# Substitutions in a nanobody modelled against a BrnT family toxin

The target is a bacterial toxin of the BrnT family.

Target sequence: MRIVDIIWRPEIIDKLSWKHGVTAEEVDQVLFGHPLFRKVQKGQIPGENVYAAFGRTESGRYLTVFFIYKQSREALVLTARDMDSSERKAYERR

Starting nanobody, numbered sequentially like the target: QVQLQESGGGLVQAGGSLRLSCAASGSISSFLLMGWYRQAPGKEREFVATISRRGSTDYADSVKGRFTISRDNAKNTVYLQMNSLKPEDTAVYYCAVYDSRLVRLTGSGHYWGQGTQVTVSS

The predicted pose of the binder on its target:
């Protein structure tokens, strides 16, 4: 999967900060680093499914990023949080 | 620290055009997201358009096809071209930038301009 850019809405940036303590820069680092991608669910629009990206920030933080992968190859970020222990183990095993 | 100065607002007849500019002091090359918001009297501030670091844009449904956001990194400036203006576009328009790396330094990753008035008469 190739992501050419992130589509941000400001309310999502605020939610990431308020609810999860995650910055938009950390999400950018994960999506444009070497993440593991996983399809999570079918989207409402054909060819635009929901994915998770598992990756690490430059500081080493383990994040799970949920996004819609659009036909334009842009990621519409929905939310992000720290990986749980099972996600981290699966990510490190890969 | 980033300071934002909007310009280009004014009074225009319906169907007309305006181009808003937002000049940033300091470097904008690392900003993930720049954008425009607007607030009409008695209403909440609403999203108009954003442009991401790599050039991807997003628009509110009410302005799609009429407004175009762009950025000029050499001039540290973001623009909003507003065409086919309607009376319901009347609002104060605010420039915003987002730099989440500044959250620990300033307590906020959001920087707002002072706003520029756009008035569309019939």
């Amino acid at each position: 999967m190739r992501i050419v850019d992130i589509i941000w809405r400001p309310e999502i940036i605020d939610k990431l900060s308020w609810k999860h303590g995650v910055t938009a820069e950390e999400v950018d680092q994960v999506l444009f680093g070497h993440p593991l991608f996983r399809k999570v669910q079918k989207g409402q629009i054909p060819g635009e499914n929901v994915y998770a990206a598992f990756g690490r920030t430059e500081s080493g933080r383990y994040l799970t990023v949920f996004f819609i992968y659009k036909q334009s190859r842009e990621a519409l970020v929905l939310t992000a949080r720290d990986m749980d222990s099972s996600e981290r183990k699966a990510y490190e095993r890969r | 620290q980033v300071q934002l100065q909007e310009s280009g607002g004014g009074l225009v007849q319906a169907g007309g055009s305006l181009r808003l500019s937002c000049a940033a002091s300091g470097s904008i090359s690392s900003f993930l997201l720049m954008g425009w918001y607007r607030q009409a009297p008695g209403k909440e501030r609403e999203f108009v358009a954003t442009i991401s670091r790599r050039g991807s844009t997003d628009y509110a449904d009410s302005v799609k096809g009429r407004f175009t956001i762009s950025r000029d990194n050499a001039k540290n400036t973001v623009y909003l071209q507003m065409n086919s203006l309607k009376p319901e576009d009347t609002a104060v328009y605010y420039c915003a930038v987002y730099d989440s790396r500044l959250v620990r330094l300033t307590g906020s990753g959001h920087y707002w301009g002072q706003g520029t008035q756009v008035t569309v008469s019939s």

Every structure and outcome described here is a computational prediction, and no binding was measured.

Variant 1. Ser52Lys in CDR2 is combined with Tyr98Val in CDR3. In the starting binder, Ser52 hydrogen-bonds to the backbone of target Ile6, and Tyr98 rests against target Pro10 and Ile13. The doubly substituted form is predicted to grip the target far less tightly. No reliable binding arrangement emerges. The long, charged lysine may fit poorly, or valine may be too short to replace the ring, but the pair cannot separate these explanations.

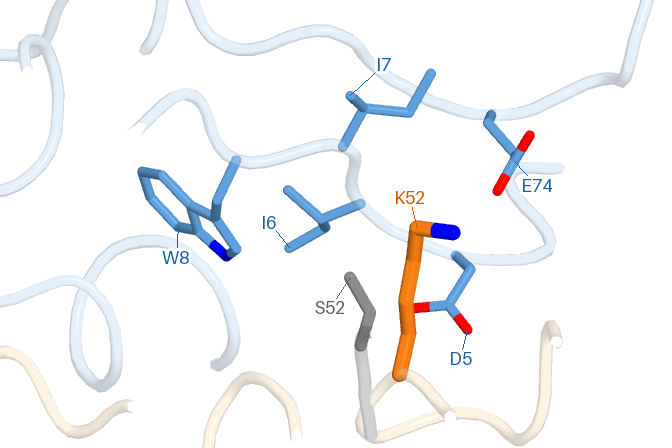
Ser52Lys near target Asp5, Ile6, Ile7, Trp8 and Glu74, with the old side chain in gray, the new one in orange and target residues in blue. These views use one predicted model apiece and draw its polar contacts as dashes; the discussion ignores those that don't recur across predictions.

Variant 2. Leu33Asn in CDR1 accompanies Arg53Ile and Arg54Met in CDR2. Leu33 lies against target Trp8, and Arg53 forms salt bridges with target Glu25 and Asp28. Arg54 pairs with target Asp5 and Asp28, touches Phe32, and hydrogen-bonds to Asp5 through its backbone. When assessed, the binder underperforms the running best, still the starting design, in predicted binding. It docks differently: Asn33 and Ile53 make no lasting contact, and Met54 lies against target Glu74. Removing positive charge opposite an acidic surface is a plausible cause, although Leu33Asn may contribute.

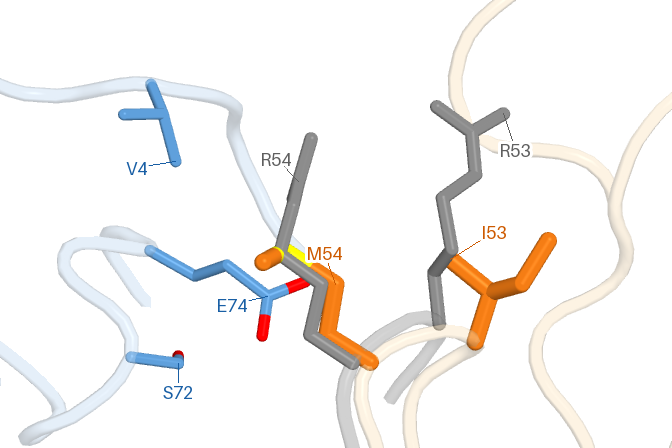
Arg54Met and Arg53Ile near target Val4, Ser72 and Glu74, with the earlier binder superimposed on the new pose.

Variant 3. Ser56Phe in CDR2 is combined with Tyr98Glu and Ser100Tyr in CDR3. Ser56 hydrogen-bonds to target Asp5 and Glu74, Tyr98 contacts target Pro10 and Ile13, and Ser100 touches target Thr23. Adding these substitutions should make binding much weaker. The model cannot place the binder with confidence. Two small polar residues become bulky and an aromatic one becomes charged, so any of the three could be responsible.

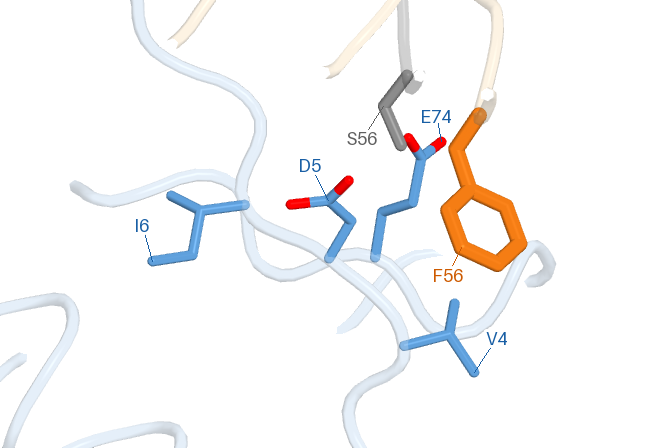
Ser56Phe with target Val4, Asp5, Ile6 and Glu74.

Variant 4. Arg54Lys alters the binder residue that bridges target Asp5 and Asp28 and lies against Phe32. With it applied, predicted binding is greatly reduced, and the complex has no dependable orientation. Positive charge alone is evidently insufficient. Arginine's longer reach and flat guanidinium group, which donates hydrogen bonds in several directions, probably suit this site in a way that lysine's amine does not.

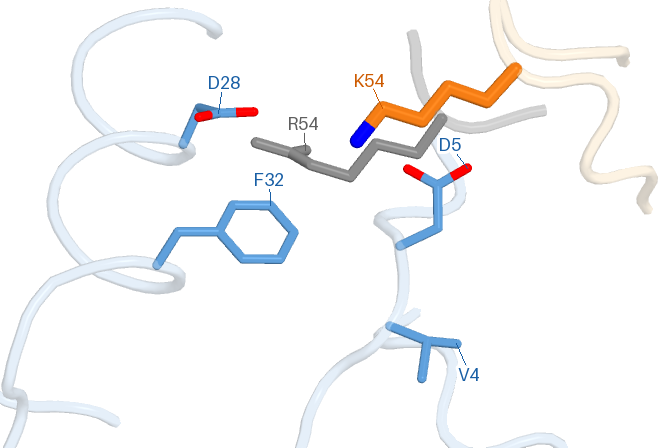
Arg54Lys among target Val4, Asp5, Asp28 and Phe32.

Variant 5. Ser52Lys is made alone, replacing the hydroxyl that bonds to the backbone of target Ile6. The Ser52Lys form is expected to grip the target far less tightly. Again no well-defined complex forms, so this substitution would suffice to explain variant 1. A charged amine may be costly to bury beside the target's nonpolar Ile7 and Trp8.

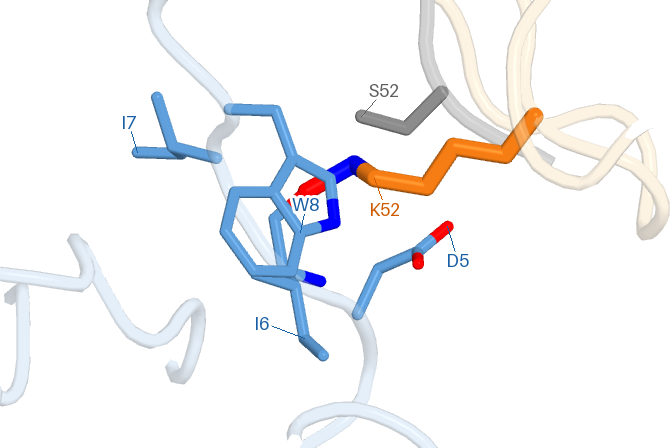
Ser52Lys beside target Asp5, Ile6, Ile7 and Trp8.

Variant 6. Ser52Tyr exchanges the same serine, with its bond to target Ile6, for an aromatic residue. In the prediction, the binder outperforms the running best and takes its place. Tyr52 nestles against target Ile7 and Trp8, while binder Leu32 loses contact with target Glu25 and binder Arg54 loses its salt bridge to target Asp5. Burial of nonpolar surface appears to outweigh these losses, suggesting that lysine's difficulty is chemistry more than size.

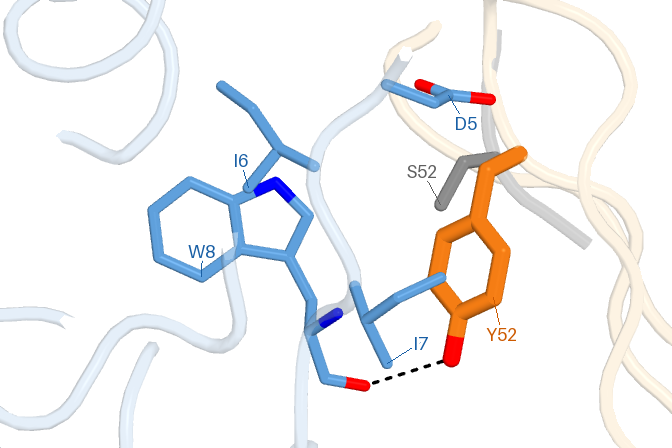
Ser52Tyr alongside target Asp5, Ile6, Ile7 and Trp8.

Variant 7. Ser56Tyr and Arg101Glu are made on the Tyr52 background. Ser56 bonds to target Asp5 and Glu74, whereas Arg101 in CDR3 has no persistent partner. Adding the pair should make binding much weaker. No credible docking is found. The ring may crowd the serine's site, but a charge reversal near an acidic target could also be harmful.

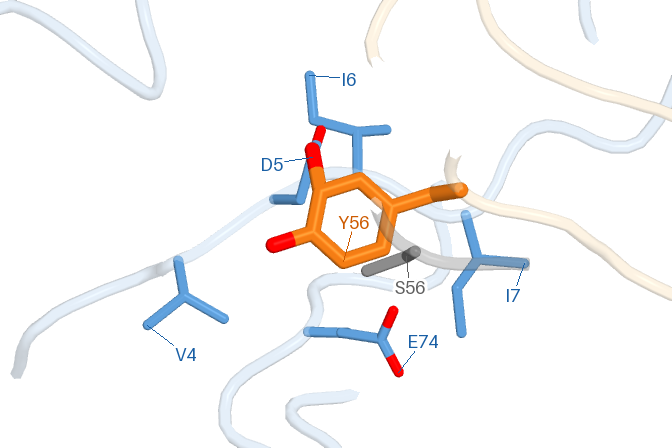
Ser56Tyr near target Val4, Asp5, Ile6, Ile7 and Glu74.

Variant 8. Ser56Glu alone replaces the serine bonded to target Asp5 and Glu74. With it applied, modelled binding is sharply reduced, and the binder's placement becomes uncertain. Glutamate is larger than serine, lacks its donor hydroxyl and brings negative charge close to two target carboxylates, all of which probably count against it.

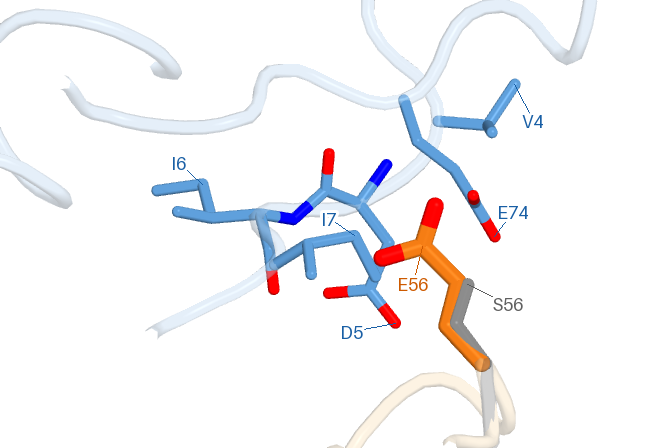
Ser56Glu with target Val4, Asp5, Ile6, Ile7 and Glu74, the variant being superimposed on the earlier pose.

Variant 9. Ser100Gly, Val103Leu and His110Tyr all lie in CDR3. Ser100 only grazes target Thr23 and Ala24, and neither Val103 nor His110 keeps a contact. This form is predicted to grip the target more tightly, and all three substitutions join Tyr52 in the running best. Gly100 makes a backbone-to-backbone hydrogen bond with target Glu25, Leu103 lies across target Ser17, Gly21, Val22 and Thr23, and Tyr110 brushes target Pro10 and Ile13. Binder Leu32, Arg101 and Arg104 also gain contacts with target Trp8, Glu25 and Asp14, respectively. Glycine may let the loop approach more closely while leucine extends its reach, though the individual contributions are unresolved.

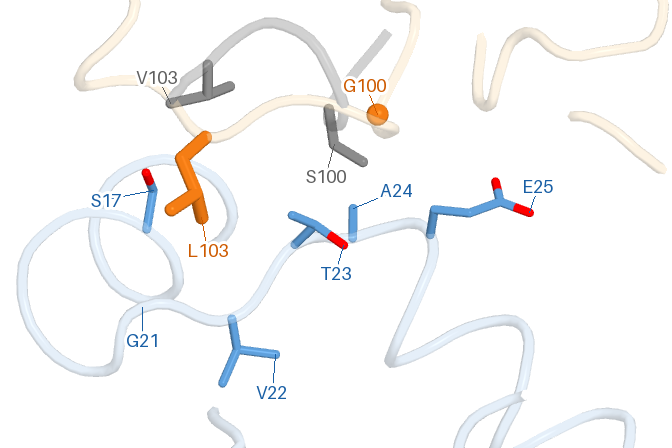
Val103Leu and Ser100Gly beside target Ser17 and Gly21 through Glu25.

Variant 10. Arg54Tyr and Ser56Tyr are combined. Arg54 contacts target Asp5 and Phe32 and forms a salt bridge with Asp28, while Ser56 bonds to target Asp5 and Glu74. The binder falls far below the running best in predicted binding, with no trustworthy pose. Both positions have already proved sensitive to single substitutions, and either ring could disrupt the polar network around target Asp5.

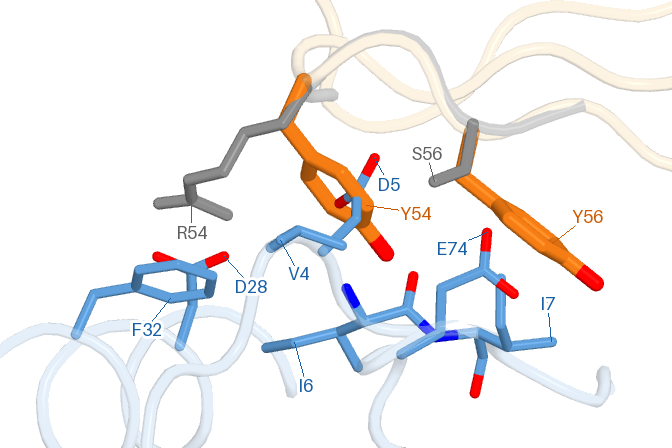
Arg54Tyr and Ser56Tyr near target Asp5, Asp28, Phe32 and Glu74, with the variant superimposed on the earlier pose.

Variant 11. Tyr52Ser restores the starting residue. Tyr52 at this stage lies against target Ile7 and Trp8 and hydrogen-bonds to the Trp8 backbone. Making this substitution should weaken binding. Ser52 recovers its bond to target Ile6. Binder Ser30 bonds to target Glu25, binder Leu33 meets target Trp8, and binder Arg54 regains its salt bridge to target Asp5. These gains apparently do not compensate for the ring, supporting tyrosine's value in a second background.

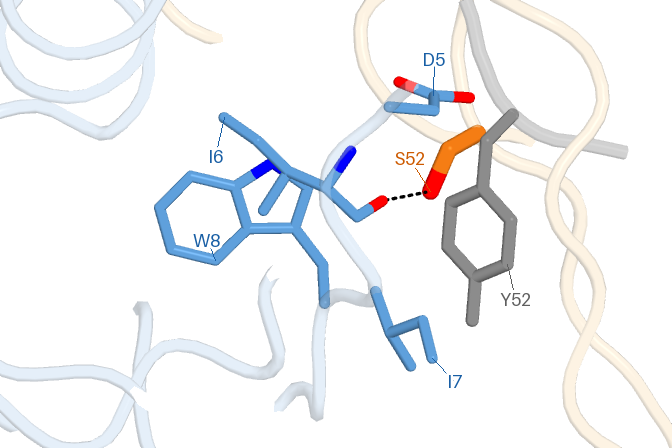
Tyr52Ser next to target Asp5, Ile6, Ile7 and Trp8.

Variant 12. Leu103Tyr changes the residue spanning target Ser17, Gly21, Val22 and Thr23. With it applied, binding is presumably maintained, and the running best keeps leucine. Tyr103 touches only target Gly21 and Thr23, and binder Arg104 loses contact with target Asp14. The site seems to accept either large side chain, although the contacts do not explain why the losses cost so little.

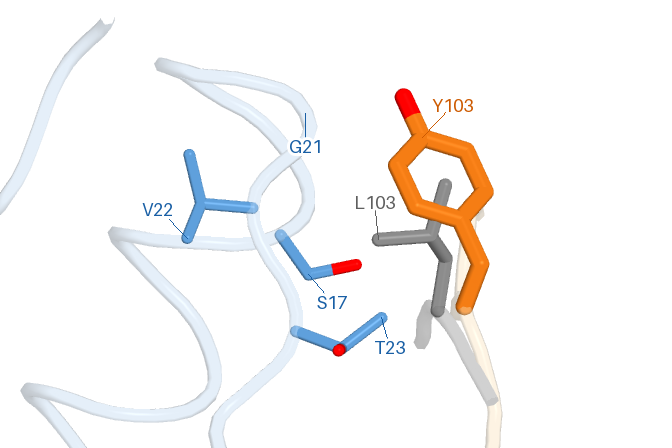
Leu103Tyr with target Ser17, Gly21, Val22 and Thr23.

Variant 13. Tyr110Asn replaces a ring in light contact with target Pro10 and Ile13. The Tyr110Asn form is predicted to grip the target about as tightly, and Tyr110 stays. Asn110 has no regular partner, and binder Arg104 again leaves target Asp14. Position 110 thus appears peripheral, so the gain in variant 9 more likely comes from Gly100, Leu103 or both.

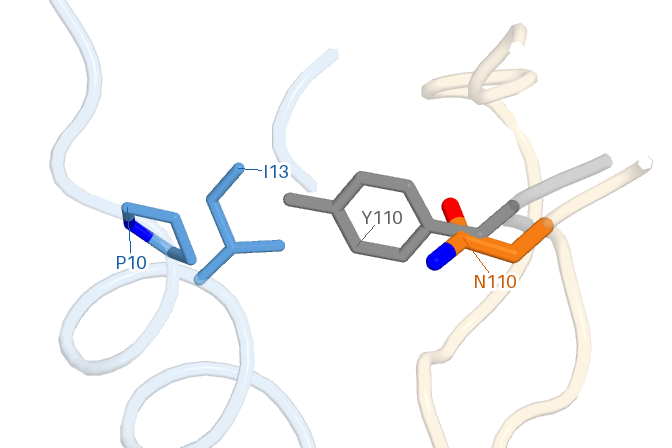
Tyr110Asn near target Pro10 and Ile13.

Variant 14. Tyr52Pro, Gly55Asn and Tyr110Val are made together. Tyr52 contacts target Ile7 and Trp8, the Gly55 backbone bonds to target Asp5, and Tyr110 skims target Pro10 and Ile13. When assessed, the binder greatly underperforms the running best in predicted binding. Its position on the target is unresolved. Given the tolerance at 110, the CDR2 changes are the likelier cause, since adding proline or removing glycine can each distort a loop.

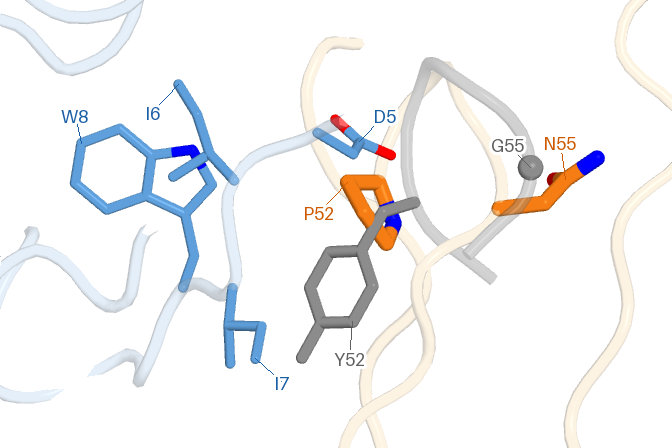
Tyr52Pro and Gly55Asn beside target Asp5, Ile6, Ile7 and Trp8.

Variant 15. Ser56Thr adds a methyl group to the residue bonded to target Asp5 and Glu74. This substitution should make binding weaker. Thr56 keeps the bonds to Asp5 but merely touches Glu74. In CDR3, Gly100 loses its bond and Arg101 its contact with target Glu25, and Leu103 leaves target Gly21. Even slight extra bulk may shift the binder, consistent with the poor predictions for every variant carrying a larger residue here.

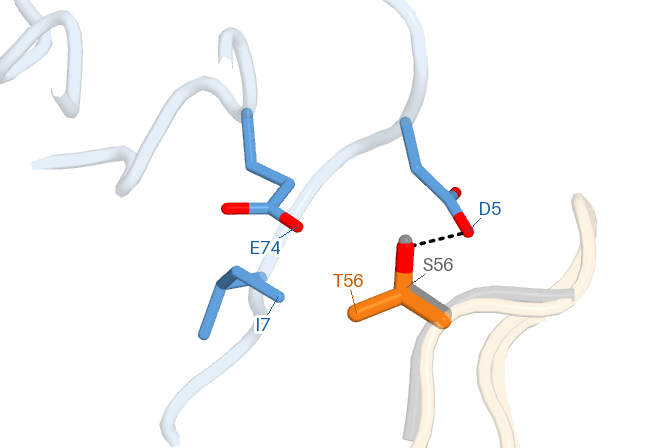
Ser56Thr among target Asp5, Ile7 and Glu74.

Variant 16. Tyr52Asp is paired with Gly100Ser. Tyr52 lies against target Ile7 and Trp8, and Gly100 bonds to the backbone of target Glu25. With both applied, binding is expected to be greatly reduced. The model settles on no convincing complex. Earlier designs dock with Ser100, so suspicion falls mainly on aspartate, which, like lysine, puts a charge beside nonpolar target residues.

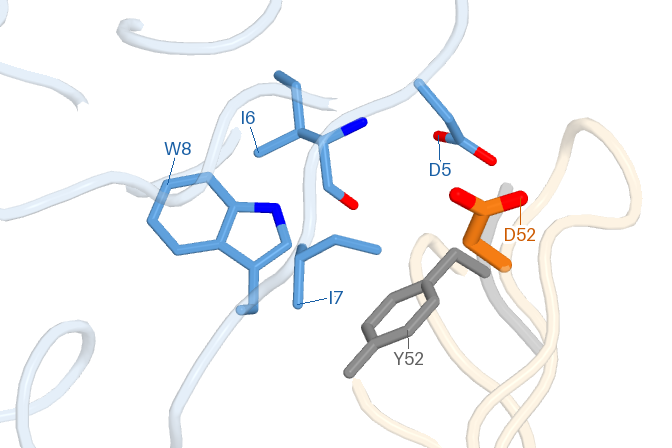
Tyr52Asp near target Asp5, Ile6, Ile7 and Trp8, with the variant superimposed on the earlier pose.

Variant 17. Asp58Tyr in CDR2 is combined with Leu102Tyr in CDR3. Asp58 has no stable contact in the running best, and Leu102 only brushes target Thr23. This form is predicted to grip the target more tightly and becomes the running best. Tyr58 lies along target Ile7, Arg9 and Pro10, whereas Tyr102 remains marginal at Thr23. In CDR1, Phe31 gains contacts with target Glu25 and Asp28, and Leu33 with target Trp8, while Leu32 leaves target Trp8 and Ala24. Binder Tyr52 also leaves target Ile7. The new surface covered by Tyr58 is the likelier source of the gain, although neither substitution is tested alone.

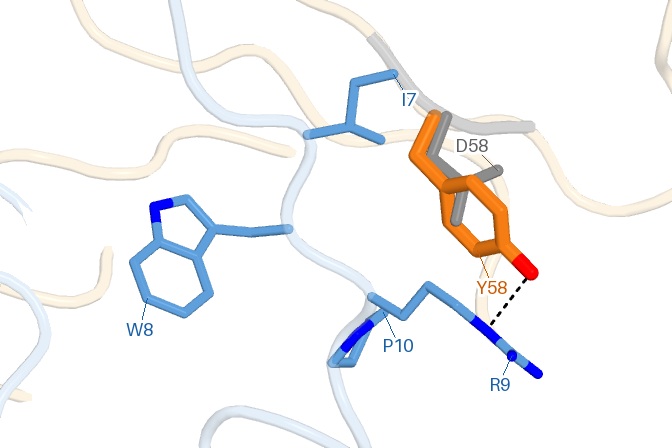
Asp58Tyr with target Ile7, Trp8, Arg9 and Pro10, the earlier binder being superimposed on the new pose.

The best design overall is variant 17, which carries Ser52Tyr, Asp58Tyr, Ser100Gly, Leu102Tyr, Val103Leu and His110Tyr. Its interface is modelled with confidence, and its predicted binding far exceeds that of the starting nanobody.

Final sequence: QVQLQESGGGLVQAGGSLRLSCAASGSISSFLLMGWYRQAPGKEREFVATIYRRGSTYYADSVKGRFTISRDNAKNTVYLQMNSLKPEDTAVYYCAVYDGRYLRLTGSGYYWGQGTQVTVSS

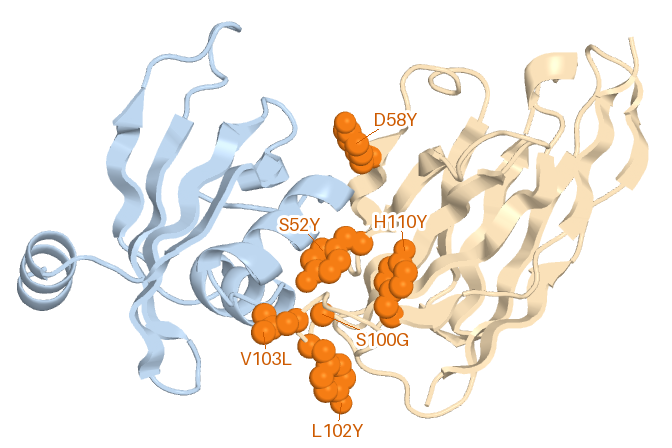
The final complex, with the target in pale blue, the binder in pale orange and side chains that differ from the start as orange spheres.

The predictions favor a binder whose CDR2 follows the target loop from Asp5 to Pro10. At the acidic end, they favor arginine at binder position 54, reaching target Asp5, Asp28 and Phe32, and a small serine at 56, bonded to target Glu74. The backbones of binder residues 54 to 56 all bond to target Asp5. Binder Arg53 adds a salt bridge to target Asp28, though it is never varied alone. Farther along, tyrosine is favored at 52, where it finally contacts target Ile6 and Trp8 and bonds to Asp28, and probably at 58, over target Ile7, Arg9 and Pro10.

In CDR3, the predictions favor the combination of glycine at 100, bonded to the backbone of target Ala24 and Glu25, with leucine or tyrosine at 103, near target Gly21 and Thr23. Position 110 appears to matter little. They disfavor charge at 52, replacement of Arg54 even by lysine, and anything larger than serine at 56, particularly an acidic side chain.